Engineer: A tyrosine stands out on one strand of the target, a PqqD family protein from Alphaproteobacteria, with several antibody loops gathered around it.

The target sequence is MVTIDTVLVRTDHCLVSEIDNELVMMDVQSGHYFTLDAIGNNIWNRLEQPVRVGDLCVILEQAYAAPLDVITADVLRLLDSMAGEGLVKVAA

The starting Fv is VH: QVQLVQSGAEVKKPGASVKVSCKASGYSFTLMQLHWVRQAPGQRLEWMGWIFSPDDTTKYSQKFQGRVTITRDTSASTAYMELSSLRSEDTAVYYCAGDPLRGFRSIDMAYWGQGTLVTVSS VL: DIQMTQSPSTLSASVGDRVTITCRASQSISKYLAWYQQKPGKAPKLLIYDASNLLSGVPSRFSGSGSGTEFTLTISSLQPDDFATYYCQQSHSAPRTFGQGTKVEIK

Analyst: That is Tyr33, numbering each chain sequentially. Antibody residues carry VH or VL; all others are the target's. Every structure and outcome here is a computational prediction, not an assay result.

Engineer: The first candidate combines VH L101Y, VL Y32F and VL R96S. VH Leu101 rests on Val24 and Tyr33 through Thr35, VL Tyr32 hydrogen-bonds to Glu85, and VL Arg96 to Ser30's backbone. Should I worry?

Analyst: Yes, predicted binding falls far below the starting design, our reference. No reliable complex emerges, so lost hydrogen bonds and crowding are only possible explanations.

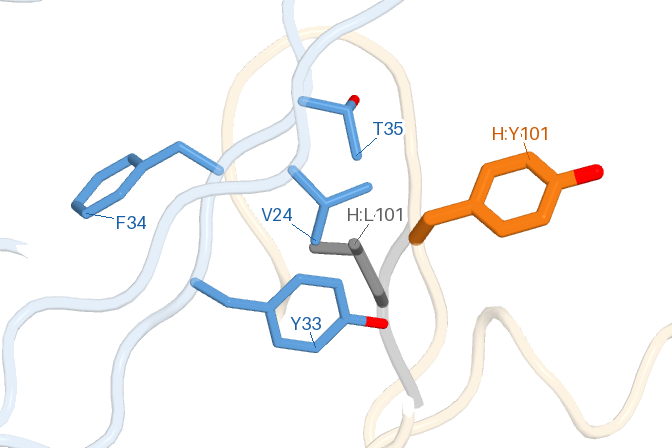
VH L101Y near Val24 and Tyr33 through Thr35, with the old side chain gray, the new orange and target residues blue. The close-ups each come from a single predicted structure, whose polar contacts are dashed; the description keeps to bonds found in a majority of the models.

Engineer: How do VH I51L, G103F and S106K affect affinity? VH Ile51 makes no contact, while the backbones of VH Gly103 and Ser106 bond to Thr35 and Tyr33, respectively.

Analyst: They probably lower it sharply. The binding pose is uncertain; larger side chains may obstruct CDR-H3's approach to the strand.

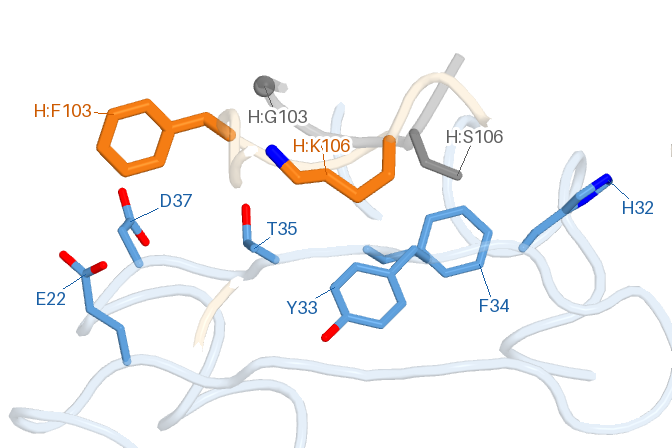
VH S106K and G103F beside His32 through Thr35.

Engineer: Categorise VH Q33T with VL Y32Q and A94S. The original residues hydrogen-bond to Gly31, Glu85 and Gln29, respectively.

Analyst: Affinity-neutral, as predicted. VH Thr33 meets Met26 and Tyr33, VL Gln32 only grazes His32, and VL Ser94 keeps the backbone bond. New contacts from VH Met32 may offset the losses.

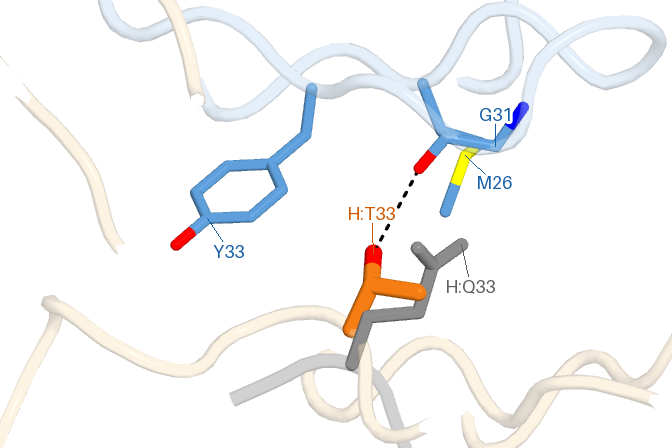
VH Q33T near Met26, Gly31 and Tyr33.

Engineer: Should I expect a boost from VH P100V, at a CDR-H3 position without steady target contact?

Analyst: Yes, a boost is likely, and this becomes the reference. Valine makes no steady contact either, so contacts don't explain it. Removing proline's ring may let the loop settle better.

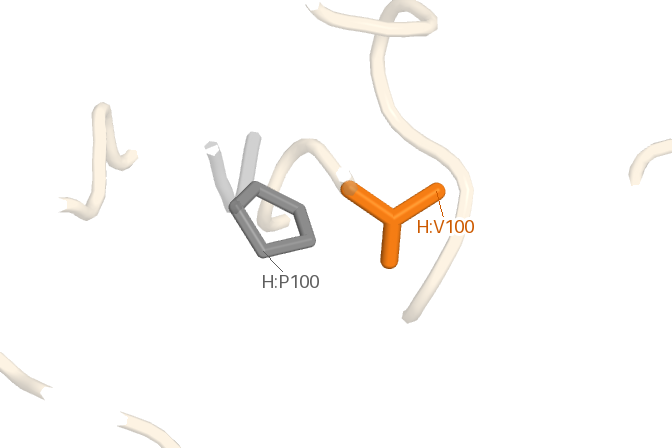
VH P100V, with no target residue close enough to draw.

Engineer: Label VH D99G with VL Y32F and A94Y as gain, loss or neutral. VH Asp99 lies against Tyr33, VL Tyr32 bonds to Glu85, and VL Ala94 brushes Gln29.

Analyst: A large predicted loss. VL Tyr94 reaches Ser30 and Gly31, but VL Phe32 cannot hydrogen-bond to Glu85, and VH Gly99 retains only a backbone bond to Tyr33. Glycine may also slacken the loop.

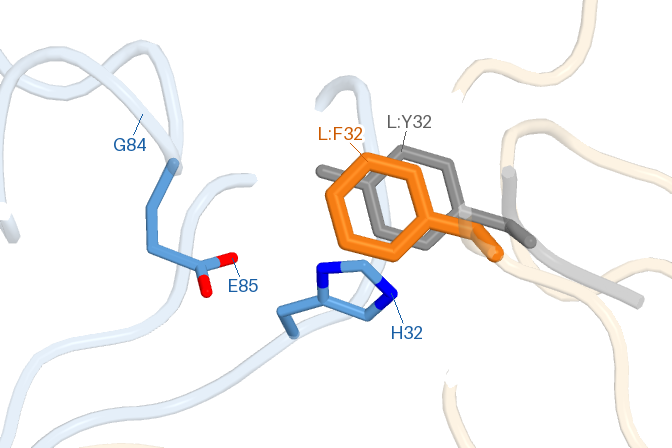
VL Y32F near His32, Gly84 and Glu85.

Engineer: Do VH Y27T, VH P54K and VL Y32F tighten or loosen the complex? VH Tyr27 makes no contact, VH Pro54 touches Val24, and VL Tyr32 bonds to Glu85.

Analyst: They loosen the modelled complex. The Glu85 bond goes, VH Lys54 shifts to Ser17, and VH Phe52 also leaves Val24. Uncovering that hydrophobic residue may contribute.

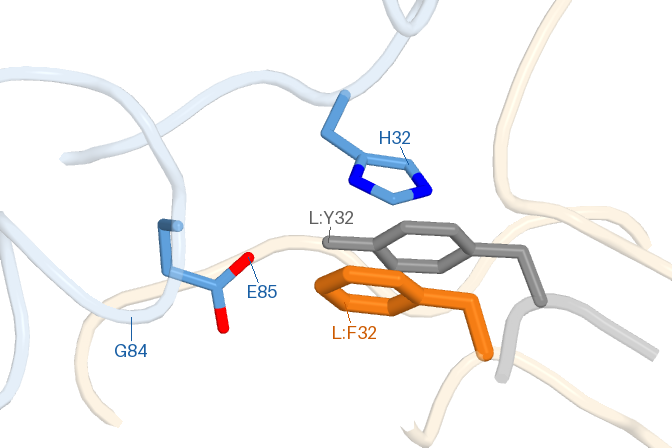
VL Y32F beside His32, Gly84 and Glu85.

Engineer: Should VH P54L, D55N and R102H worry me? Only the proline touches the target, at Val24.

Analyst: No, they should enhance binding, and all three join the reference. VH Leu54 spans Ser17, Ile19 and Val24, VH Asn55 skims Leu15, Ser17 and Met26, and VH His102 makes no contact. Leucine plausibly suits this largely hydrophobic patch, though its contribution isn't isolated.

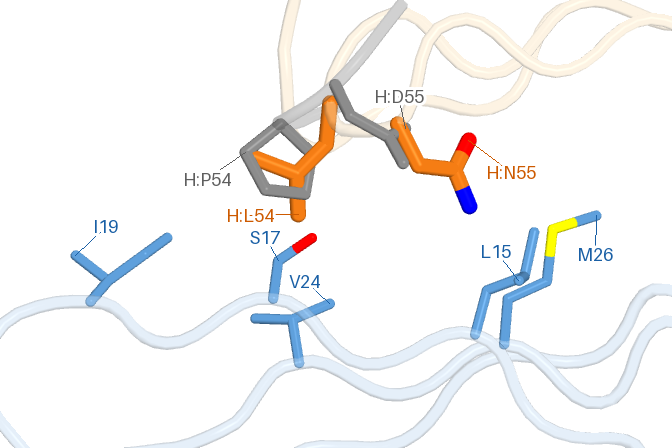
VH P54L and D55N near Leu15, Ser17, Ile19, Val24 and Met26.

Engineer: What do VH Q33M, R105V and S106Y do to affinity? VH Gln33 bonds to Gly31 and Tyr33, VH Arg105 forms a salt bridge with Glu85, and VH Ser106 bonds to Tyr33's backbone.

Analyst: They probably lower it greatly. The methionine and tyrosine still touch Tyr33, but the hydrogen bonds go, and VH Val105 loses the target altogether. Packing apparently cannot replace those polar links.

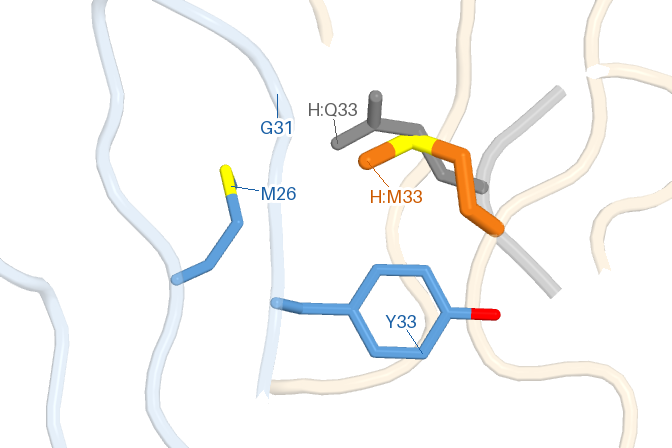
VH Q33M near Met26, Gly31 and Tyr33.

Engineer: How would you categorise VH L31M, F52Y and G103A? VH Leu31 and Phe52 both contact Val24 and Tyr33, the latter also Met26; VH Gly103 grazes Thr35.

Analyst: Strongly affinity-reducing, in the prediction. VH Met31 disengages, VH Tyr52 loses Val24, and two neighbouring backbone bonds to Tyr33 disappear. The fit around Val24 and Tyr33 seems sensitive to shape.

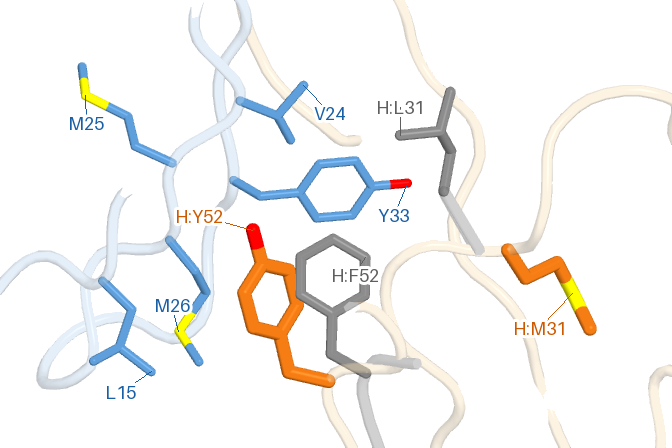
VH F52Y and L31M near Leu15, Val24, Met26 and Tyr33.

Engineer: Would VH L31F alone boost binding? The leucine covers Val24, and its backbone bonds to Tyr33.

Analyst: No, expect a decline. Phenylalanine loses both contacts, and the backbone bonds from VH Gln33 and Asp99 to Tyr33 go too. Methionine also disengaged, suggesting leucine's branched shape matters beyond its hydrophobicity.

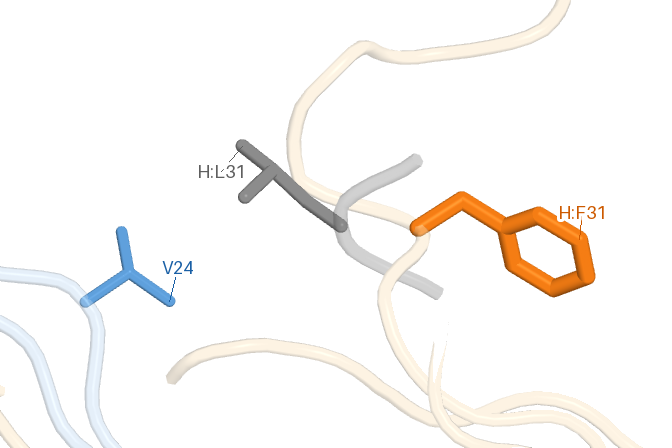
VH L31F near Val24.

Engineer: Gain, loss or neutral for VH G103A, VH F104W and VL S91Q? VH Gly103 brushes Thr35, VH Phe104 nestles among Phe34, Leu36, Ser81, Met82, Glu85 and Leu87, and VL Ser91's backbone bonds to His32.

Analyst: Predicted neutral, so the reference stays. All three replacements keep those contacts. The pocket between strand and helix seems to accept a larger aromatic ring.

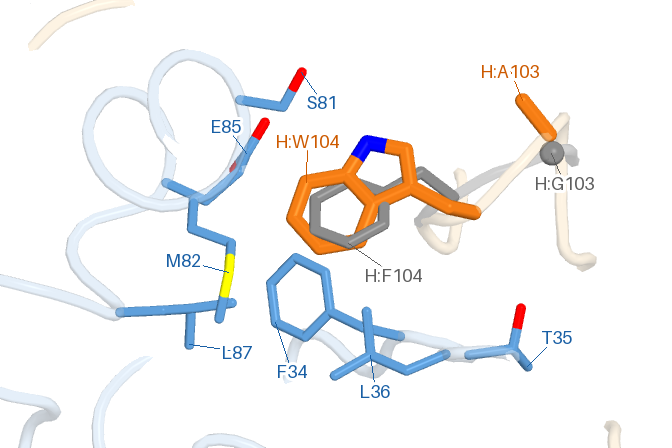
VH F104W and G103A near Phe34, Thr35, Leu36, Met82 and Leu87.

Engineer: Is the complex tighter or looser with VH L101M, VL K31N and VL R96L? VH Leu101 touches Tyr33 and Phe34, VL Lys31 pairs with Glu85, and VL Arg96 bonds to Ser30's backbone.

Analyst: Much looser in the model. Methionine keeps only Tyr33, the salt bridge disappears, and leucine cannot donate arginine's hydrogen bond. Losing the lysine may also leave VL Asp50's repulsion of Glu85 less balanced.

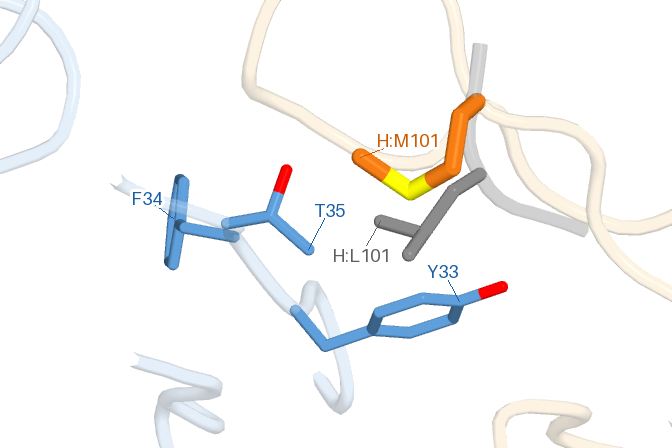
VH L101M beside Tyr33, Phe34 and Thr35.

Engineer: Is VH S53P cause for concern? This CDR-H2 serine has no steady target contact.

Analyst: No, predicted binding is about the same. Proline makes no contact either, and the loop apparently accommodates it.

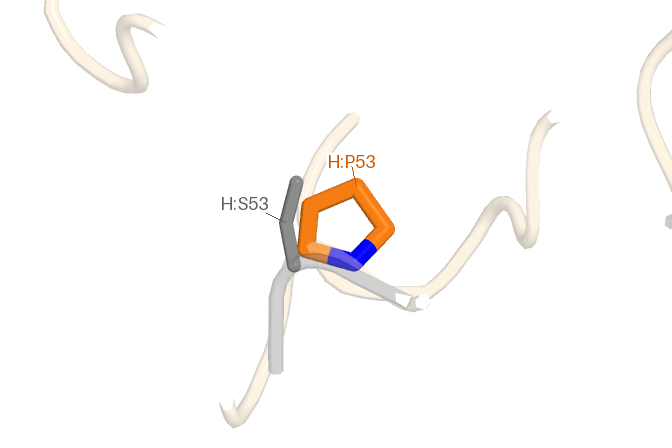
VH S53P, with no target residue near enough to show.

Engineer: How does affinity respond to VH F52M, V100Y and F104Y? VH Phe52 covers Val24, Met26 and Tyr33, VH Val100 grazes Tyr33, and VH Phe104 fills the pocket.

Analyst: It probably drops steeply. VH Met52 keeps only Met26, VH Tyr100 makes no contact, and VH Tyr104 retains just Phe34 and the Thr35 backbone bond. Since tryptophan fits, the hydroxyl may suit this greasy pocket poorly, though the other changes could be responsible.

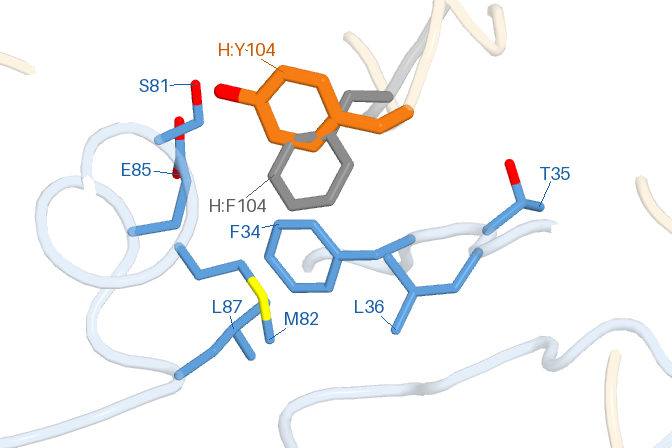
VH F104Y near Phe34, Leu36, Ser81, Met82 and Leu87.

Engineer: Categorise VH R105N. The arginine lies along His32 and Phe34 and pairs with Glu85.

Analyst: Affinity-neutral, by prediction. Asparagine keeps Phe34 and hydrogen-bonds to Glu85. A polar partner seems sufficient here without the charge, whereas valine made no contact.

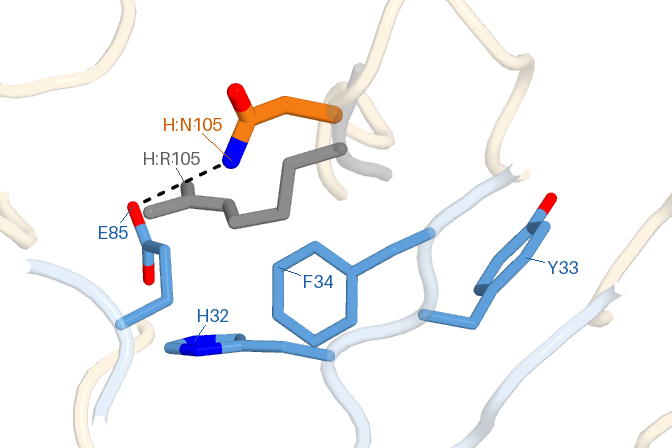
VH R105N near His32, Tyr33, Phe34 and Glu85.

Engineer: Should I expect a boost from VH Q33L, VH L34I and VL P95L? Only the glutamine touches the target, at Gly31 and Tyr33.

Analyst: Yes, one is predicted, and all three enter the reference. VH Leu33 gives up the Gly31 bond but holds Tyr33; the other two make no contact. VL Ser91 gains contacts with His32, and VL Ala94 a backbone bond to Gln29, so CDR-L3 may sit better.

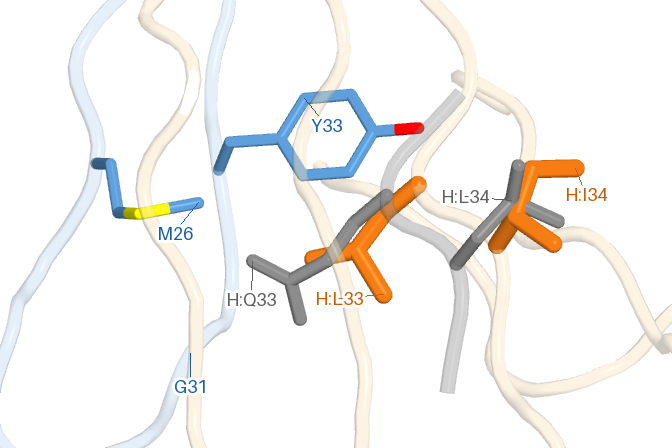
VH Q33L and L34I near Met26, Gly31 and Tyr33.

Engineer: What label does VH L33T get? The leucine lies against Tyr33 and bonds to it through the backbone.

Analyst: Neutral in the model, leaving the reference unchanged. Threonine loses the packing but keeps the bond, suggesting that leucine's side chain alone does not explain the previous gain.

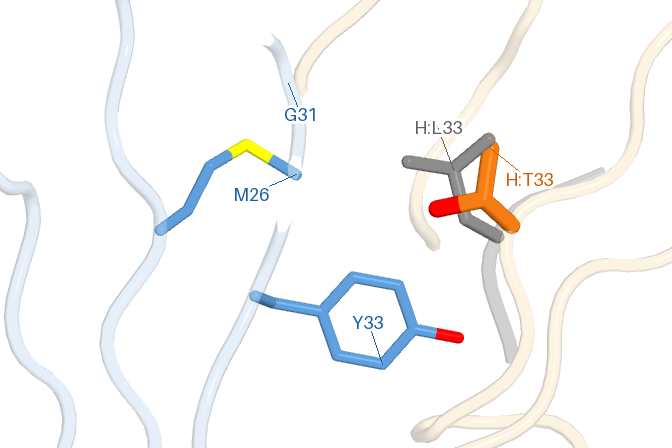
VH L33T near Met26, Gly31 and Tyr33.

Engineer: Which design comes out best?

Analyst: The one carrying VH Q33L, L34I, P54L, D55N, P100V and R102H with VL P95L. It has a confidently modelled interface and is predicted to bind far better than the start.

Its sequence is VH: QVQLVQSGAEVKKPGASVKVSCKASGYSFTLMLIHWVRQAPGQRLEWMGWIFSLNDTTKYSQKFQGRVTITRDTSASTAYMELSSLRSEDTAVYYCAGDVLHGFRSIDMAYWGQGTLVTVSS VL: DIQMTQSPSTLSASVGDRVTITCRASQSISKYLAWYQQKPGKAPKLLIYDASNLLSGVPSRFSGSGSGTEFTLTISSLQPDDFATYYCQQSHSALRTFGQGTKVEIK

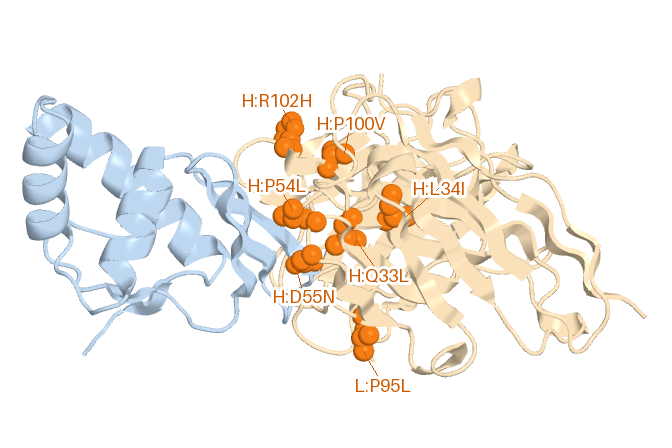
The final complex, target pale blue and binder pale orange, with side chains that differ from the start as orange spheres.

Engineer: So what does this target want?

Analyst: The predictions favor surrounding Tyr33, with backbone bonds from VH Leu31, Leu33 and Asp99, packing from VH Phe52 and Leu101, and a small VH Ser106 pairing with its strand. The patch around Ile19, Val24 and Met26 suits hydrophobic side chains: VH Leu31, Trp50, Phe52 and Leu54. The pocket at Phe34, Leu36, Met82 and Leu87 takes phenylalanine or tryptophan at VH 104.

Glu85 favors polar partners, namely VL Lys31, VL Tyr32 and arginine or asparagine at VH 105, while VL Ser91, Ala94 and Arg96 hold Gln29, Ser30 and His32. Away from direct contact, valine beats proline at VH 100.

The predictions disfavor phenylalanine at VH 31. More tentatively, because these changes came in groups, they argue against bulk at VH 103 and 106, tyrosine at VH 104, phenylalanine at VL 32, and removing several polar contacts at once.